# Editing a minibinder against a bacterial putative peptidase domain protein

A tyrosine on a target helix marks one edge of the binding site on this bacterial putative peptidase domain protein. From there the site runs across a largely nonpolar helical face to a short strand.

Target sequence: MESVPALSLAERDRRWGLARELMRRTGVDALIVYGDREAGAPAAFNVDGYFTNDRLGSIVLFVRDEAPTVLTFASMMIADHLQARYRGDTQWIEPDQIFVGKTGSHLAAALKHRGVSSGPVGVLGLEPYPPFYFDGAIPFRTLHAVTEALPDISLVPVYRQFFELARCAARRNSAWSVTPRVSASGCVTR

Starting binder, 64 residues: MWLKILDLLYEASNLPNKKAKKKIIKLIEKIIEMLPDGIDEDSEEIQKAIEEVQKELKKAQRAE

Predicted starting complex, target first:
């Protein structure tokens, strides 16, 4: 079986636009998207892949309308990116957006570097995500390192708002021929 | 060779200067494109390319 075809840059831009709309609606200047890659789990918490088109778990940081920072666990991920680009695969993330260090300390440093030191920061990964992440997907040490380094920020769970935005946007952007006249169900008006 | 390339990518990925990071990653990318099956790691061309990456990394990291 060949790999899943790469999604277009237009789709990347649409999804990155959703991240920015989520930030606007929830009143945050930054959005942390935590990716957990649990080998063997039937459903990893991998919302990071929604924004990177990459199947390896990373922390994705959106700040305002800037291109996101991607924190990955190994420099092999950058090498794989470069080889995929050489093969002609569409890449959503540029290599200079990728940093090696998927930890709370690296995340705190990235927040500081991008000028985020106080106020609410949106987070995808804090809420319970049954059936596999009853206490959320983000390790305590990651959260602790961030809040210890940046005591004036508050982490705001925004997964519910994200899910509603992503569901409604998919309806508006799917070919109208797929869901033409089912007007009254909740998503169409939300 | 691959361990060396991965170490260079690690160093480059953590550079705070985006322009320097982009330049150095492009140099490493060219090295990766020269490894047609993983042979010829000892070629003079590849060794010189690695030395150029190391030089640019040192330059970008700045003396303390």

Initially, the binder's first helix lies against target Met76, Ile78, Ala79 and Val100, while its second covers target Leu82, Tyr86 and Pro95. Each round edits the incumbent, the best binder so far. All structures and binding effects are computed predictions, not measurements.

## Round 1: Asn14Asp

Consider Asn14Asp, which is predicted to worsen binding sharply. Binder Asn14 only grazes target Val100, yet the variant has no reliable bound position. A negative charge may be poorly tolerated beside the target strand, though so slight a contact cannot establish the cause.

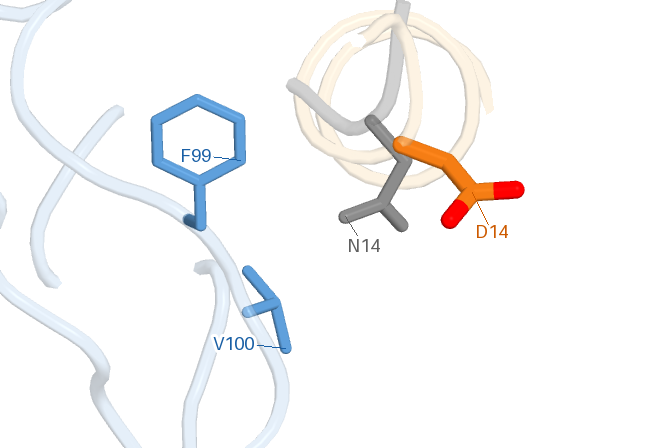
Asn14Asp is shown with the old side chain gray, the new one orange, and target Phe99 and Val100 blue. Throughout, dashed lines are the polar contacts of just the one model drawn; only those that persist from model to model count as bonds in the text.

## Round 2: Leu6Phe + Glu29Met + Glu33Ala

Should the binder carry Leu6Phe + Glu29Met + Glu33Ala, its predicted affinity falls steeply. In the incumbent, Leu6 rests on target Met76, Glu29 forms a salt bridge with target Arg85, and Glu33 meets target Tyr86. The variant cannot be placed with confidence. Crowding by phenylalanine or loss of the charge pair could contribute.

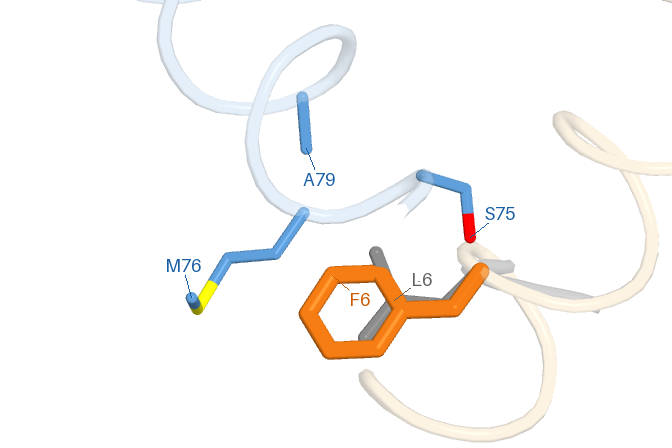
Leu6Phe is shown with target Ser75, Met76 and Ala79.

## Round 3: Ser13Trp

Modeled engagement of the target by the Ser13Trp variant wanes greatly. The binder's small serine sits against target Val100, and with tryptophan no dependable complex emerges. The indole probably needs more room than the strand leaves.

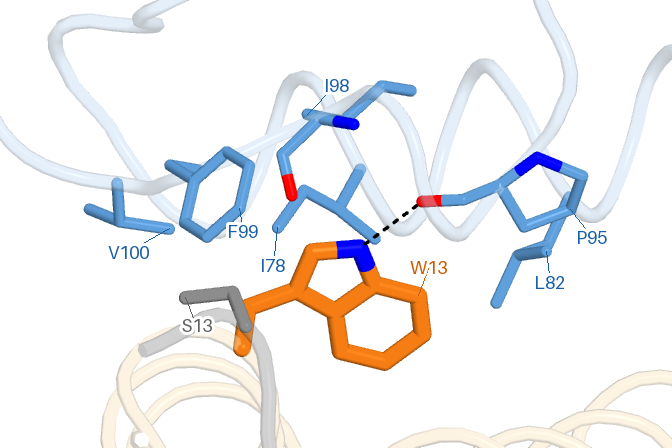
Ser13Trp is shown with target residues including Ile98, Phe99 and Val100.

## Round 4: Glu29Ile

Glu29Ile is expected to lower affinity substantially. Binder Glu29 lies against target Leu82 while pairing with target Arg85. Isoleucine could supply nonpolar contact but cannot form the salt bridge, which may be why the variant finds no convincing pose.

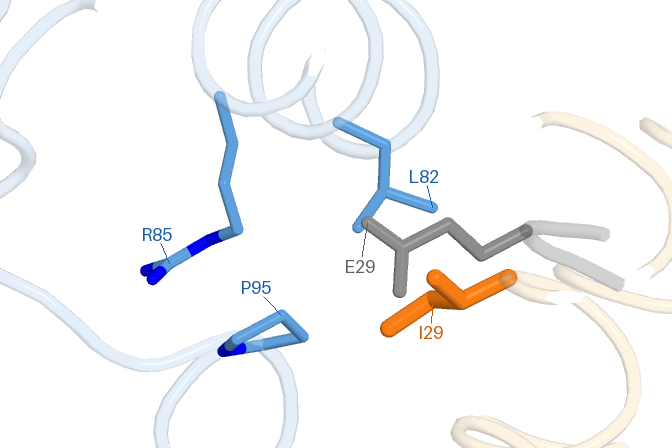
Glu29Ile is shown with target Leu82, Arg85 and Pro95.

## Round 5: Leu9Asn + Pro16Thr + Lys18Tyr

When Leu9Asn + Pro16Thr + Lys18Tyr is modeled, the complex is strongly destabilized. Binder Leu9 covers target Ile78 and Ala79, whereas Pro16 and Lys18 only brush the target. A polar amide on that hydrophobic patch plausibly explains why no clear binding mode remains, although the edits are not tested separately.

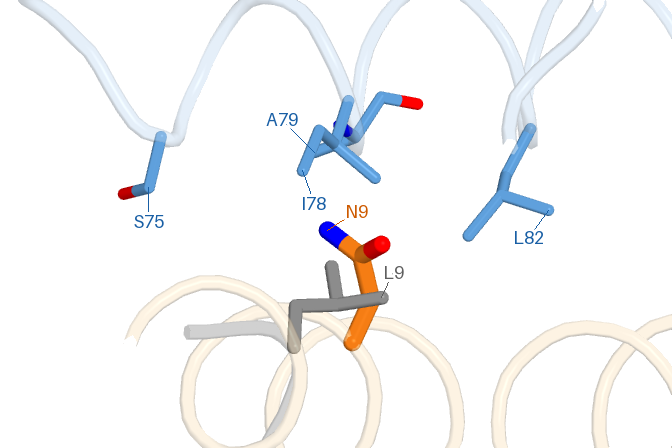
Leu9Asn is shown with target Ser75, Ile78, Ala79 and Leu82.

## Round 6: Glu33Asn

With Glu33Asn, binding is expected to increase greatly, and the variant replaces the starting design as the incumbent. Both the old and new side chains lie against target Tyr86, so the contacts alone do not explain the gain. A neutral amide may cost less than a carboxylate to shield from water beside the ring.

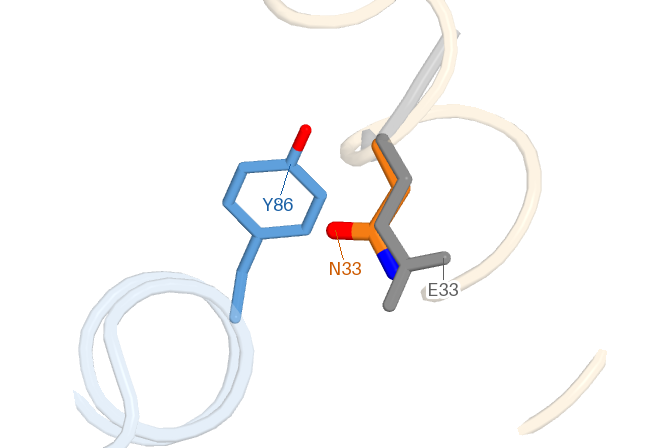
Glu33Asn is shown with target Tyr86.

## Round 7: Trp2Gln + Leu6Ser + Lys22Asn

Consider Trp2Gln + Leu6Ser + Lys22Asn, which is predicted to weaken binding severely. In the incumbent, Trp2 leans on target Gln83, Leu6 covers target Met76, and Lys22 just reaches target Asp96. The variant's placement is uncertain, perhaps because two hydrophobic side chains on the first helix become smaller and polar at once.

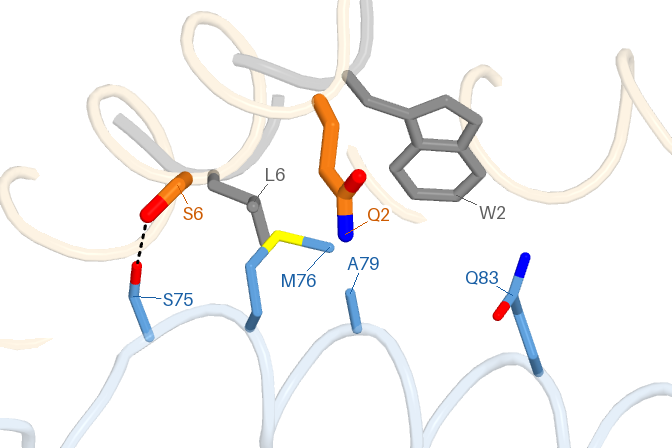
Leu6Ser and Trp2Gln are shown with target Ser75, Met76, Ala79 and Gln83.

## Round 8: Tyr10Glu + Asn14His + Pro16Leu

Should the binder carry Tyr10Glu + Asn14His + Pro16Leu, its predicted affinity rises, and all three edits are kept. Binder Glu10 preserves the tyrosine's contact with target Val100. His14 hydrogen-bonds to the backbone of that valine, a residue the asparagine hardly reaches. In the binder's loop, Leu16 turns a glancing contact with target His113 into steady packing. Either new interaction could help, but their shares are unresolved.

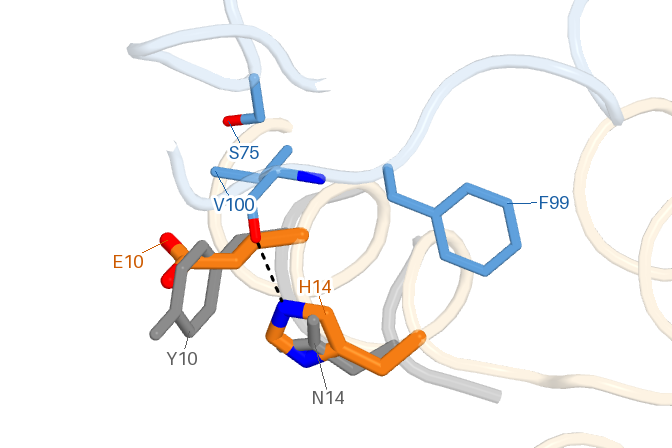
Tyr10Glu and Asn14His are shown with target Ser75, Phe99 and Val100.

## Round 9: Asn33Gln

Computed engagement by the Asn33Gln variant persists about unchanged, so the incumbent keeps Asn33. Both amides rest on target Tyr86. Since glutamine matches glutamate in length, the gain in round 6 probably reflects removal of the charge more than shortening of the side chain.

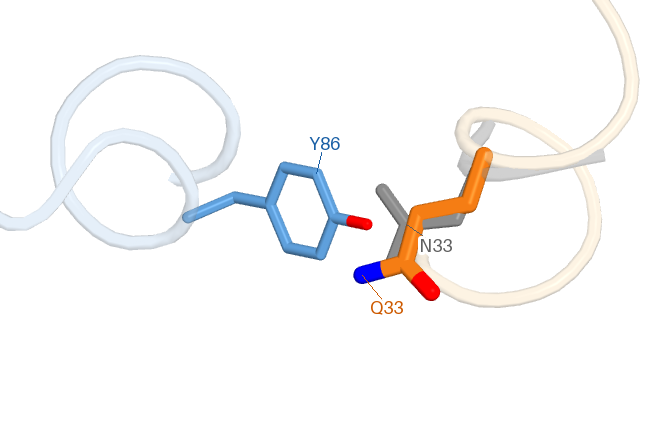
Asn33Gln is shown with target Tyr86.

## Round 10: Lys18Arg

Lys18Arg is expected to leave affinity essentially intact, and it is not adopted. In this incumbent, Lys18 both packs against target Asp96 and forms a salt bridge with it. Arginine retains the bridge without the packing, suggesting that either positive side chain serves.

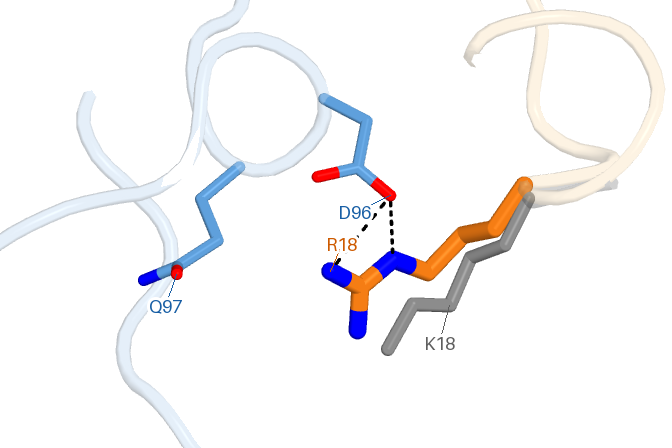
Lys18Arg is shown with target Asp96 and Gln97.

## Round 11: Leu6Ala + Leu9Ile + Lys18Thr

When Leu6Ala + Leu9Ile + Lys18Thr is modeled, the complex is greatly destabilized, leaving no trustworthy pose. Alanine offers target Met76 less surface, isoleucine changes the shape presented to target Ile78 and Ala79, and threonine cannot form a salt bridge with target Asp96. Any combination of these could be responsible.

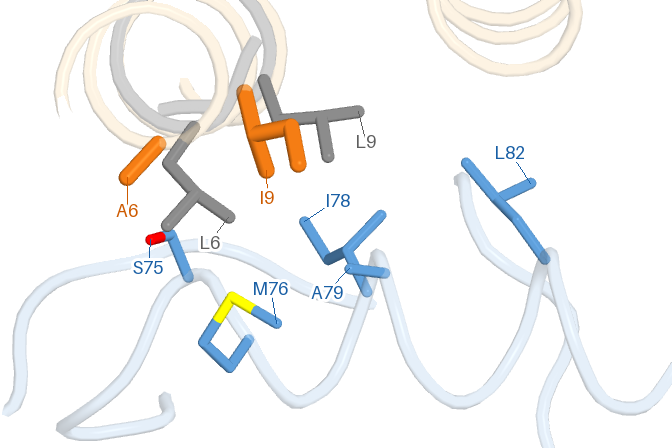
Leu9Ile and Leu6Ala are shown with target residues including Met76, Ile78 and Ala79.

## Round 12: Pro36Leu

With Pro36Leu, binding is expected to increase relative to the incumbent, and the edit is carried forward. Binder Pro36, late in the second helix, makes no lasting target contact, whereas leucine settles against target Tyr86. Neighboring binder Asp37 also gains contact with that tyrosine, while the bridge from binder Lys18 to target Asp96 is lost. Fuller coverage of the ring appears to outweigh that loss.

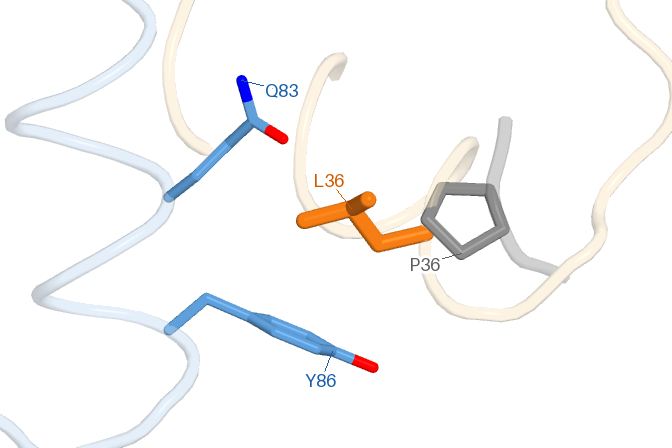
Pro36Leu is shown with target Gln83 and Tyr86.

## Round 13: Ile25Phe

Consider Ile25Phe, which is predicted to worsen binding markedly. Binder Ile25 fits against target Leu82 and Pro95. Phenylalanine keeps the proline contact and reaches target Ile78 and Asp96, but gives up Leu82. The larger, flat ring seems to suit this spot less well than a compact aliphatic group.

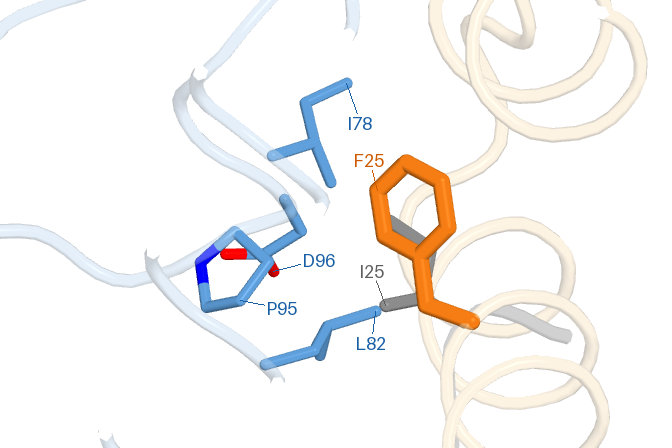
Ile25Phe is shown with target Ile78, Leu82, Pro95 and Asp96.

## Round 14: Lys18Arg + Ile25Phe + Ile46Val

Should the binder carry Lys18Arg + Ile25Phe + Ile46Val, its predicted affinity drops sharply. Binder Arg18 restores the salt bridge to target Asp96, and position 46, in the third helix, has no consistent target contact before or after. Binder Phe25 again abandons target Leu82 and, given round 13, is the likeliest cause.

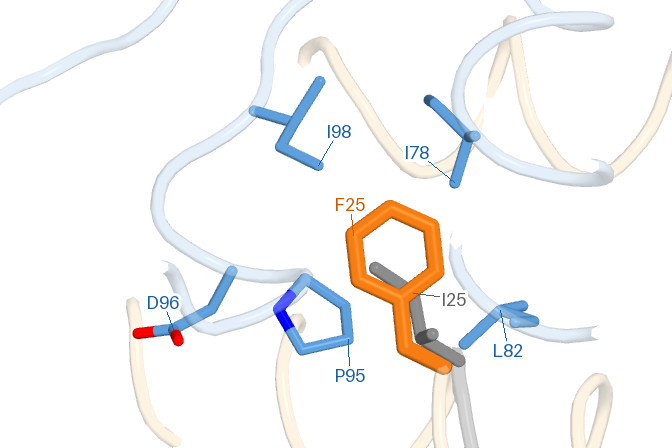
Ile25Phe is shown with target Ile78, Leu82, Pro95, Asp96 and Ile98.

## Round 15: Leu16Lys + Asp40Glu + Lys48Glu

Modeled engagement by the Leu16Lys + Asp40Glu + Lys48Glu variant wanes severely, and its docking becomes unreliable. Of the replaced binder residues, only Leu16 steadily touches the target, at His113. A charge there may spoil the packing, although the other edits could act through the binder's fold or net charge.

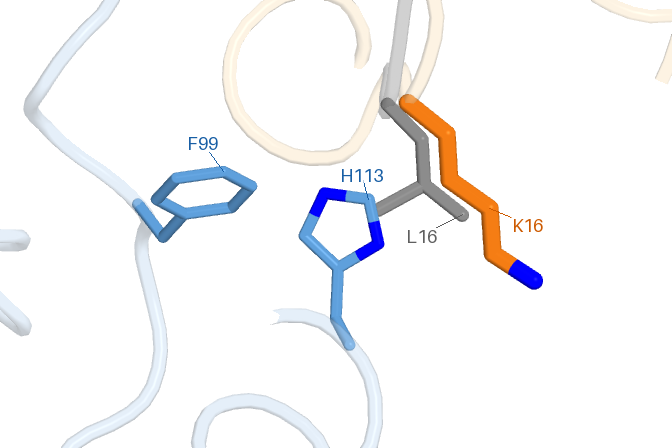
Leu16Lys is shown with target Phe99 and His113, with the variant laid onto the earlier design's pose.

## Round 16: Leu15Tyr

Leu15Tyr is expected to lower affinity greatly. Leu15, in the binder's loop, only skims target Phe99. Tyrosine makes no persistent target contact, and the binder adopts a different pose. The small lost contact explains little, so an indirect effect on loop shape is possible.

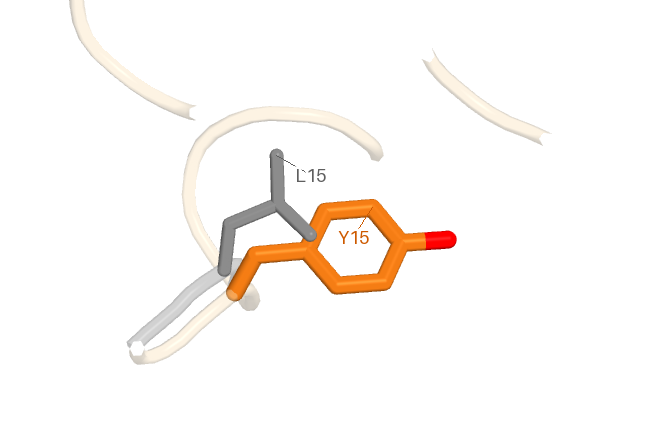
Leu15Tyr is shown with the old binder laid onto the new pose and no target residue near enough to draw.

## Round 17: Ser13Asp + Lys21Arg + Ile25Val

When Ser13Asp + Lys21Arg + Ile25Val is modeled, the complex is strongly destabilized and has no well-defined arrangement. In the incumbent, Ser13 nestles against target Phe99 and Val100 and hydrogen-bonds to the latter's backbone, while Lys21 bonds to the backbone of target Asp96 and Ile98. Aspartate's charge and arginine's bulk could disturb these bonds, and valine offers target Leu82 and Pro95 less surface. The three effects cannot be separated.

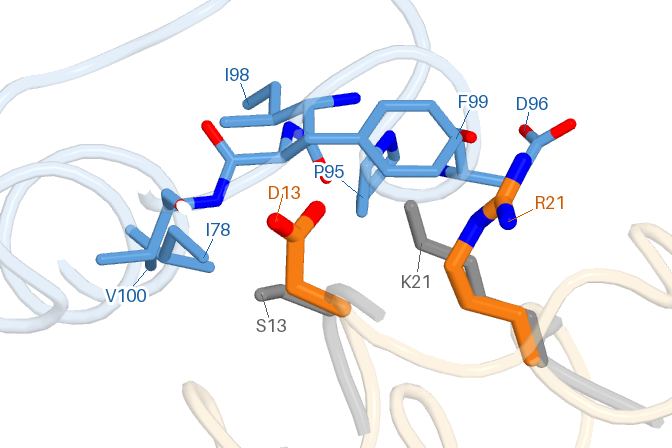
Ser13Asp and Lys21Arg are shown with target residues including Asp96, Ile98 and Val100, with the variant laid onto the earlier design's pose.

## The final design and the target's preferences

The best design is the incumbent from round 12, carrying Tyr10Glu + Asn14His + Pro16Leu + Glu33Asn + Pro36Leu. It is predicted to bind far better than the start, with a confidently modeled interface.

Final sequence: MWLKILDLLEEASHLLNKKAKKKIIKLIEKIINMLLDGIDEDSEEIQKAIEEVQKELKKAQRAE

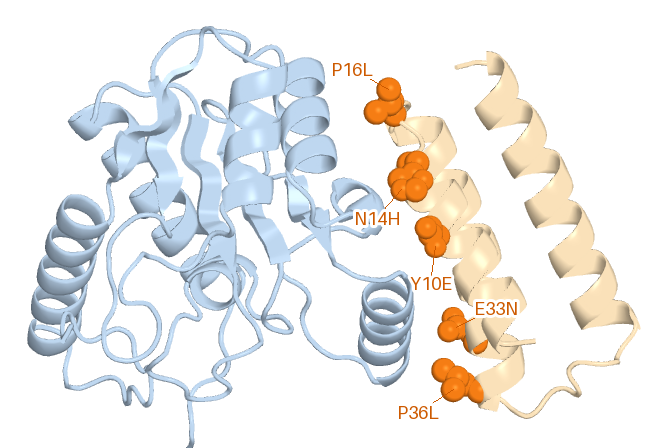
The final complex is shown with the target pale blue, the binder pale orange, and side chains that differ from the start as orange spheres.

The predictions favor an aliphatic center: binder Leu6 on target Met76, Leu9 on target Ile78 and Ala79, and Ile25 and Ile32 on target Leu82, with binder Glu29 alongside to pair with target Arg85. Around target Tyr86, they favor a neutral amide at binder position 33 and leucine at 36, with binder Asp37 supplying a hydrogen bond.

Along the target's Asp96 to Val100 stretch, the favored design hydrogen-bonds to the backbone through binder Ser13, His14 and Lys21, while its Leu16 covers target His113. Binder position 18 accepts lysine or arginine, and its salt bridge appears dispensable.

Single edits predict large penalties for big aromatic side chains at binder positions 13, 15 and 25, aspartate at 14, and isoleucine at 29. Replacing binder Leu6, Leu9 or Leu16 also looks unfavorable, though that evidence comes only from combined edits.